Student: How does a binder cover a surface where greasy side chains sit among positively charged arginines? My target is an HTH hxlR-type domain-containing protein from Actinomycetota.

Target sequence: MPPGTLAQRLVELERRYAVSILYASYEGCTRFNEFQQALGEIPPGTLVQRLVELERAGVLRREVRDARPPLVEYVLTGDGLRLRSVVDALAVWARA

Starting nanobody, numbered sequentially rather than by an antibody scheme: EVQLVESGGGLVQAGGSLRLSCVASGITGLIIELAWYRQPPGNERDWVATIFLDDTFYADSVKGRFTVSRDNAKNTLYLQMNSLEPEDTATYYCWDDDNEIWGQGTLVTVSS

This is the structural model for those sequences.
């Protein structure tokens, strides 16, 4: 089995802001400044770190669109889309 | 208030080198994305290079000759311009994408 055990996959979601970033992504955020605006209080360096971690986990994929200037986007992978029901359930619980 | 101040422009002969600086002030956090643009005489402002976090991107016309870098401790963006050609003559501008702010520009003249 790859080293990605259940515990290792959960670690990436247990990081502060990780679920909030995913929620913002399901709401349509793809660019760094959109995530920054959506989360408000997150330090920019923390946001950078979380995006890298979610990319390594295979939940987000960083895409660079070849434009002038280039556009850097963080888009959901298939694995990232499968987590939507979990994040939605957390959002329902949090609003109760 | 964020302000960008470019410096390092001047007159240089073709084949020469210059290093431009862009100092950002009024910033208390990490700057994510900064770019260089240039406006040749009588032409529109055109993209030159971008630094996004640790990644660098270049327009085709400057690849291999120009290098963008930054010093986060000084909030300074650099553009190292080598093998300069007369076609590189322009006013060079720094752009802060996060705050949507331009610098005042620095003139580079490359003589043949």
């Amino acid at each position: 089995m790859p080293p990605g055990t259940l515990a290792q996959r959960l670690v990436e979601l247990e990081r502060r802001y990780a679920v909030s970033i995913l929620y913002a992504s399901y709401e349509g955020c793809t660019r760094f400044n959109e995530f920054q605006q959506a989360l408000g209080e997150i330090p920019p360096g923390t946001l950078v770190q979380r995006l890298v971690e979610l990319e390594r986990a295979g939940v987000l994929r960083r895409e660079v669109r070849d434009a002038r200037p280039p556009l850097v986007e963080y888009v959901l992978t298939g694995d990232g889309l499968r987590l939507r029901s979990v994040v939605d359930a957390l959002a329902v619980w949090a609003r109760a | 208030e964020v302000q960008l101040v470019e410096s390092g422009g001047g007159l240089v002969q073709a084949g020469g080198s210059l290093r431009l600086s862009c100092v950002a002030s009024g910033i208390t956090g990490l700057i994510i994305e900064l770019a260089w643009y240039r406006q040749p005489p009588g032409n529109e402002r055109d993209w030159v290079a971008t630094i996004f976090l640790d990644d660098t991107f270049y327009a085709d016309s400057v690849k291999g000759r120009f290098t963008v870098s930054r010093d986060n401790a000084k909030n300074t963006l650099y553009l190292q311009m080598n093998s300069l050609e007369p076609e590189d003559t322009a006013t060079y501008y720094c752009w802060d994408d996060d705050n949507e702010i331009w610098g005042q520009g620095t003139l580079v003249t490359v003589s043949s």

Tutor: It has to bury nonpolar surface while leaving charges with water or a partner. Every structure and change in binding here is computed, not measured. Each design is compared with the parent, the best one so far.

Student: The binder's CDR2 Phe52 rests against target Arg62 and Val72. How does Phe52Leu compare with the parent?

Tutor: Its predicted affinity falls far short. No reliable pose emerges, suggesting that leucine cannot replace the broad, flat ring.

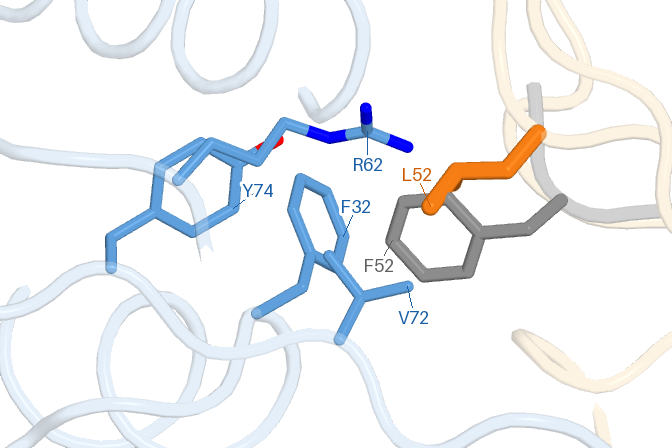
Phe52Leu near target Phe32, Arg62, Val72 and Tyr74, with the old side chain gray, the new one orange and target residues blue. Dashes in these pictures mark polar contacts in a single prediction; some don't hold up in repeat predictions, and the text doesn't count them.

Student: In CDR1, binder Ile32 touches target Phe32. Should I prioritize Ile32Tyr?

Tutor: No, predicted binding drops sharply. The binder's placement becomes uncertain; tyrosine may be too bulky here.

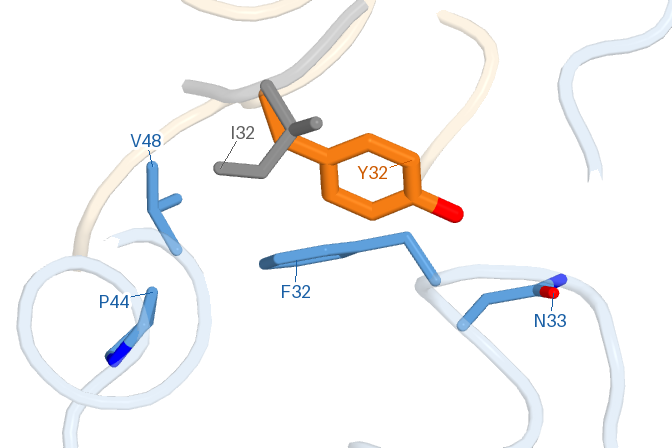
Ile32Tyr beside target Phe32, Asn33, Pro44 and Val48.

Student: Binder Thr50, in CDR2, grazes target Pro69. Does Thr50Pro enhance binding?

Tutor: No, modelled binding is greatly diminished, with no dependable pose. Proline restricts the backbone and lacks an amide hydrogen, so it may distort the strand.

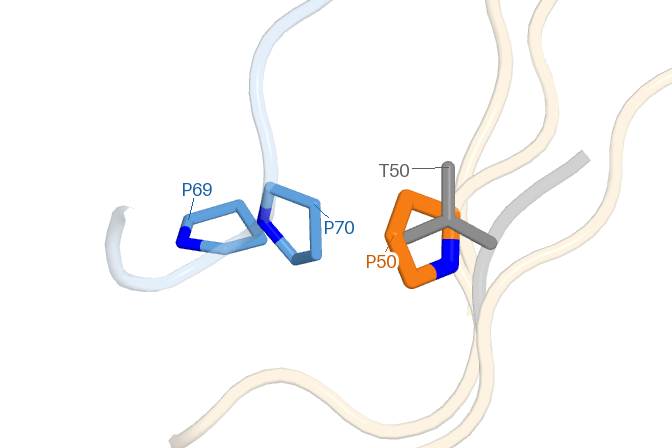
Thr50Pro beside target Pro69 and Pro70.

Student: The binder's CDR3 Asp97 forms a salt bridge with target Arg31. Is binding better after Asp97Asn, or not?

Tutor: Better, by prediction, and this becomes the parent. The neutral amide only brushes target Arg31 and Asn33. Losing a salt bridge doesn't explain a gain, though asparagine may be easier to withdraw from water.

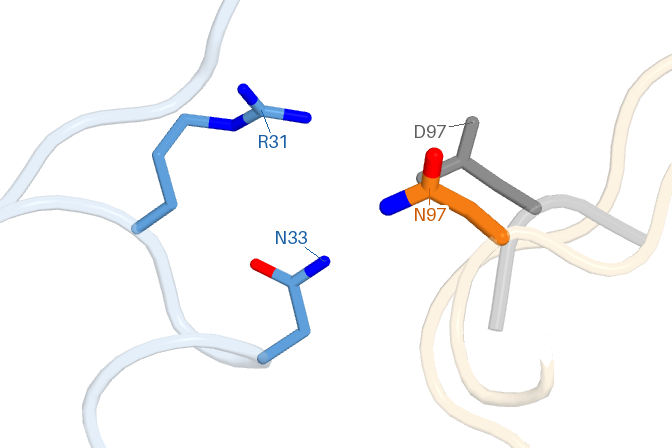
Asp97Asn with target Arg31 and Asn33.

Student: Binder Asp55, in CDR2, pairs with target Arg62. How does Asp55Asn compare with the new parent?

Tutor: It is predicted to bind far less well, and has no trustworthy pose. Since asparagine keeps roughly the same shape, the negative charge probably matters here.

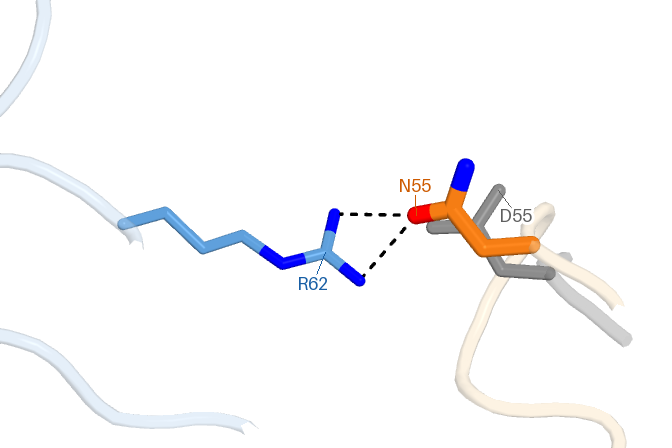
Asp55Asn with target Arg62.

Student: Binder Ile32 now touches target Phe32 and Val48. Is Ile32Lys worth prioritizing?

Tutor: No, expected binding falls steeply. No convincing complex forms, plausibly because lysine brings a charge onto a nonpolar patch.

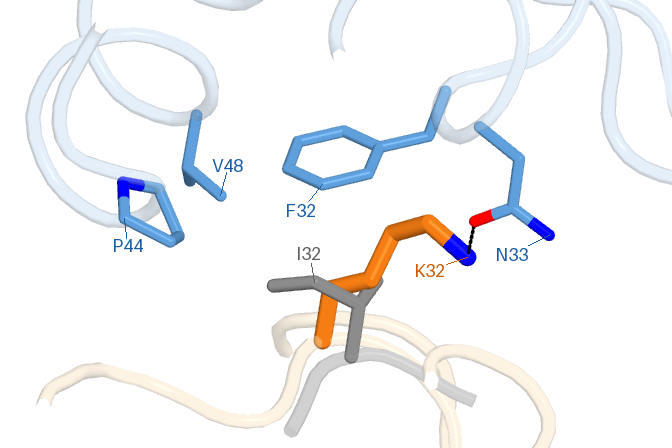
Ile32Lys near target Phe32, Asn33, Pro44 and Val48.

Student: Binder Asn97 only skims target Arg31 and Asn33. Is binding enhanced by Asn97Tyr?

Tutor: No, it is predicted to be diminished. Tyrosine reaches target Pro69, but the binder's framework Trp47 loses its contact with target Arg68. Accommodating the ring may disturb the neighboring packing.

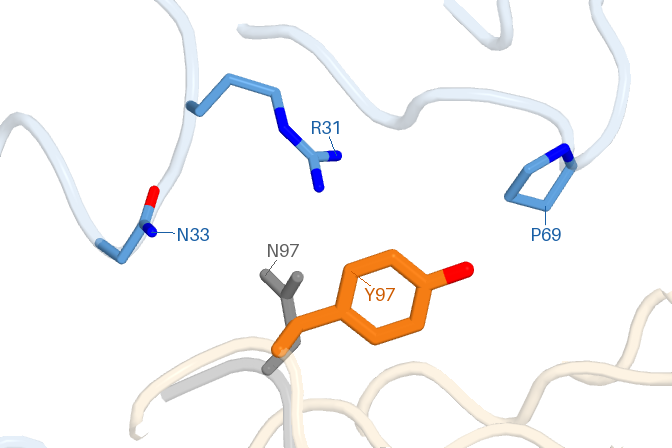
Asn97Tyr with target Arg31, Asn33 and Pro69.

Student: In CDR2, binder Leu53 lies against target Val48. Is binding better after Leu53Tyr?

Tutor: Yes, computed binding improves, and the mutation is kept. Tyrosine still meets Val48. Elsewhere, binder Ile32 gains target Pro44, binder Asp98 gains target Phe32, and binder Asn97 makes a backbone hydrogen bond to target Asn33, while binder Phe52 leaves target Arg62. The larger side chain may settle the whole binder a little differently.

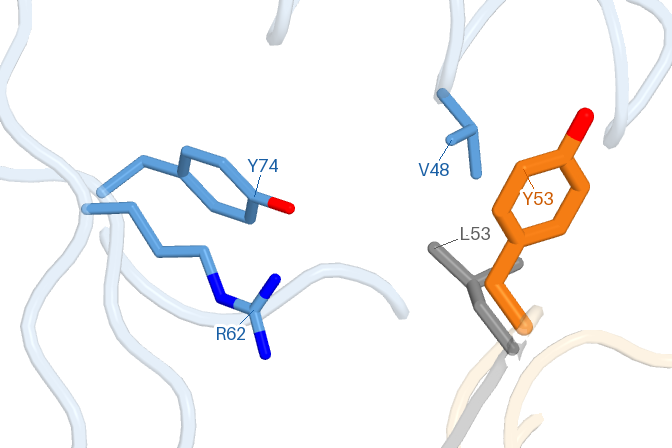
Leu53Tyr near target Val48, Arg62 and Tyr74.

Student: Given that contact between CDR3 Asp98 and target Phe32, how does Asp98Glu compare with the parent?

Tutor: It falls short in predicted affinity. Glutamate still touches Phe32, but a salt bridge the parent has between binder Glu33 and target Arg31 disappears. The extra methylene perhaps shifts nearby side chains.

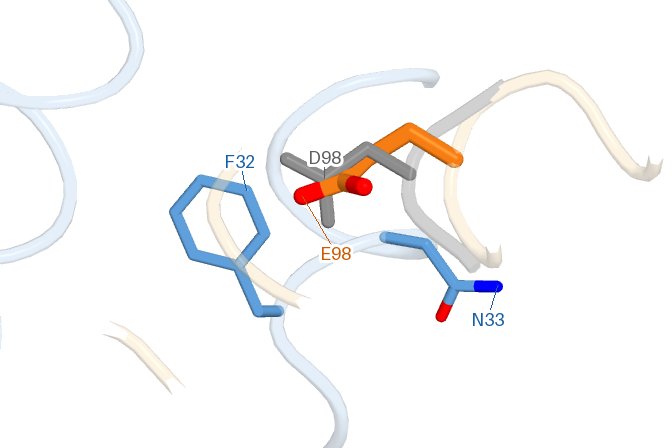
Asp98Glu beside target Phe32 and Asn33.

Student: Binder Phe52 now sits against target Phe32 and Val72. Should I prioritize Phe52Leu in this parent?

Tutor: No, predicted binding again drops heavily, leaving the pose unresolved. The ring seems necessary in both settings.

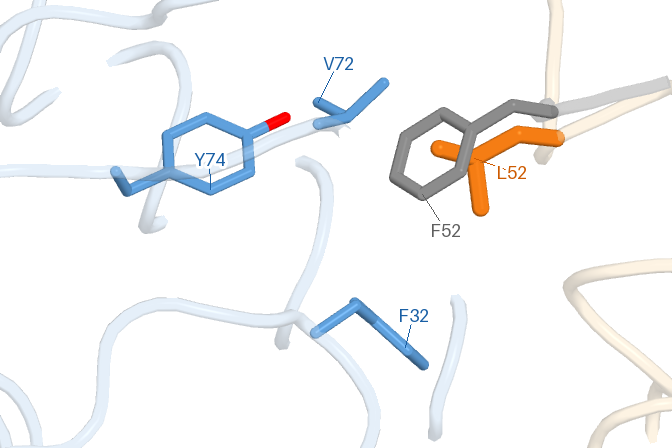
Phe52Leu with target Phe32, Val72 and Tyr74.

Student: Binder Ile32 contacts target Phe32, Pro44 and Val48. Does Ile32Thr enhance binding?

Tutor: No, modelled binding is much weaker, without a reliable pose. Threonine is branched like isoleucine, but it is smaller and its hydroxyl probably suits these greasy neighbors poorly.

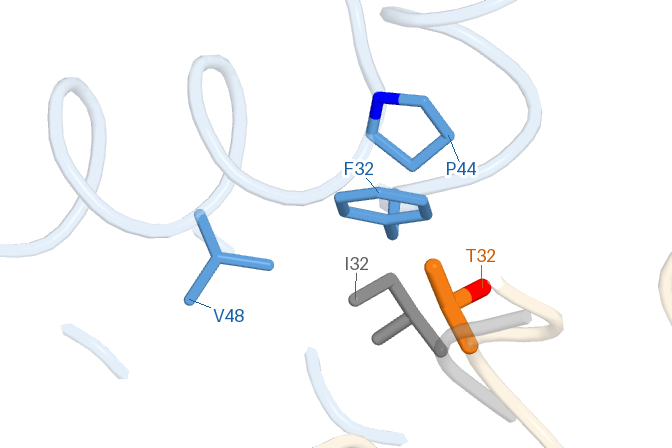
Ile32Thr among target Phe32, Pro44 and Val48.

Student: The binder's CDR2 Phe57 covers target Val64, Pro70 and Val72. Is binding better after Phe57Leu, or not?

Tutor: It's predicted to be far worse. The binding geometry becomes uncertain; leucine likely cannot span the patch that the ring covers.

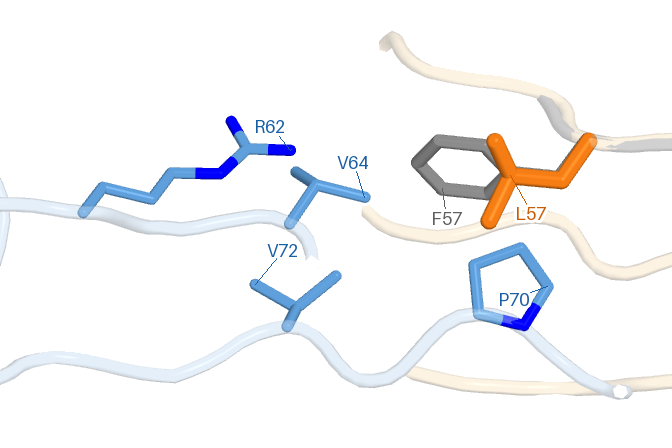
Phe57Leu, laid onto the parent's pose, with target Arg62, Val64, Pro70 and Val72.

Student: Binder Leu30, in CDR1, hardly reaches target Pro44. How does Leu30Ile compare?

Tutor: It closely matches the parent's predicted affinity, so leucine stays. Isoleucine makes the same glancing contact, as might be expected at the interface's edge.

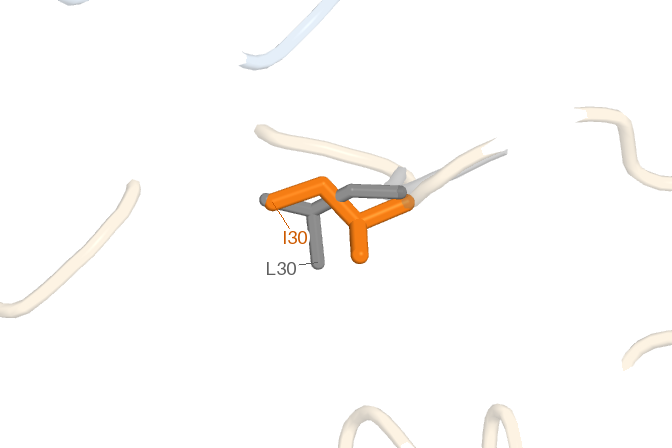
Leu30Ile, with no target residue close enough to be drawn.

Student: Returning to binder Asp55 and its salt bridge with target Arg62, should I prioritize Asp55Trp?

Tutor: No, expected binding falls a long way. Tryptophan lies against Arg62 without pairing with its charge. Binder Glu33 also loses its bridge to target Arg31, and binder Asp98 its contact with target Phe32. As with asparagine, the missing carboxylate is a likely cause.

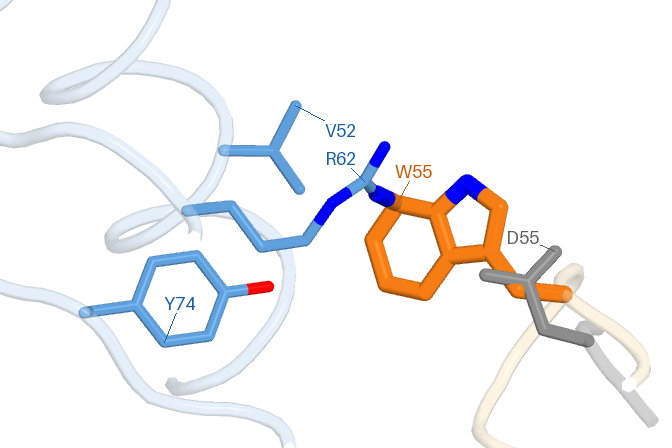
Asp55Trp near target Val52, Arg62 and Tyr74.

Student: Binder Thr50 still just grazes target Pro69. Is binding enhanced by Thr50Met?

Tutor: Yes, the prediction is enhanced binding, and this design becomes the parent. Methionine nestles against target Pro69 and Pro70. Its flexible, nonpolar chain probably fills space that threonine leaves open, without constraining the backbone as proline would.

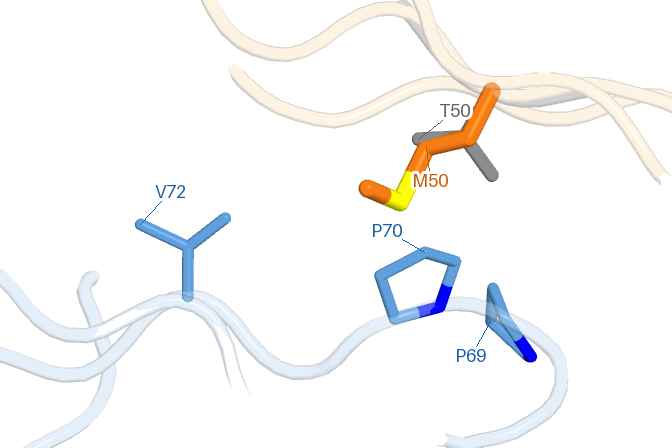
Thr50Met with target Pro69, Pro70 and Val72.

Student: With binder Ile32 still against target Phe32, Pro44 and Val48, is binding better after Ile32Val?

Tutor: Not better; predicted binding is about unchanged, and isoleucine stays. Valine keeps the same partners. Taken with tyrosine, lysine and threonine, this suggests the position needs a compact hydrocarbon side chain.

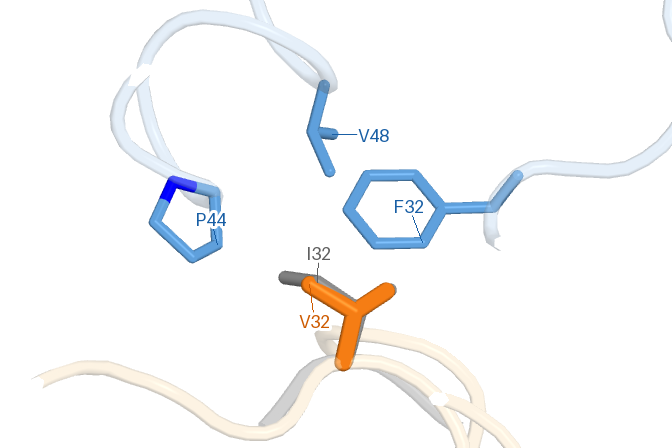
Ile32Val among target Phe32, Pro44 and Val48.

Student: Which design is best overall?

Tutor: The one carrying Thr50Met, Leu53Tyr and Asp97Asn. It is predicted to bind far better than the starting nanobody, and its interface is modelled with confidence.

Final sequence: EVQLVESGGGLVQAGGSLRLSCVASGITGLIIELAWYRQPPGNERDWVAMIFYDDTFYADSVKGRFTVSRDNAKNTLYLQMNSLEPEDTATYYCWDNDNEIWGQGTLVTVSS

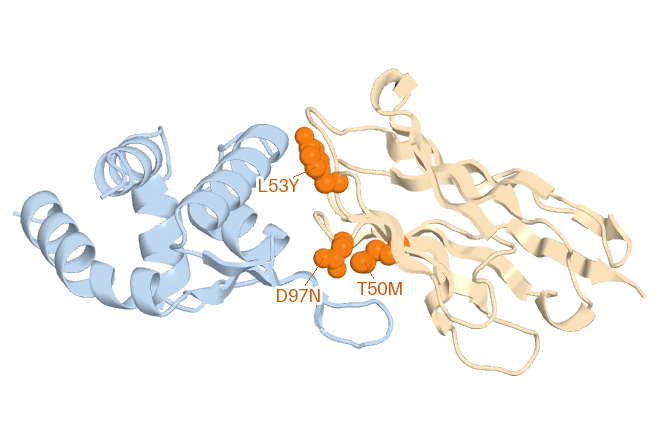
The whole final complex, with the target pale blue, the binder pale orange and side chains that differ from the start as orange spheres.

Student: So what does this target want from a binder?

Tutor: The predictions favor closely fitted nonpolar side chains. At binder position 32, isoleucine or valine suits target Phe32, Pro44 and Val48. Phenylalanine is strongly preferred to leucine at binder positions 52 and 57, around target Val72. Binder Met50 covers target Pro69 and Pro70 alongside framework Trp47, and binder Tyr53 is favored over leucine against target Val48.

Charge has to be judged site by site. The predictions favor aspartate at binder position 55, facing target Arg62, but neutral asparagine at binder position 97. Binder Glu33 and Asp46 pair with target Arg31 and Arg68 respectively, although neither they nor Trp47 are tested by mutation.

On the binder, the predictions argue against a bulky, polar or charged residue at 32, proline at 50, losing the rings at 52 and 57, removing the charge at 55, tyrosine at 97, and lengthening Asp98 to glutamate.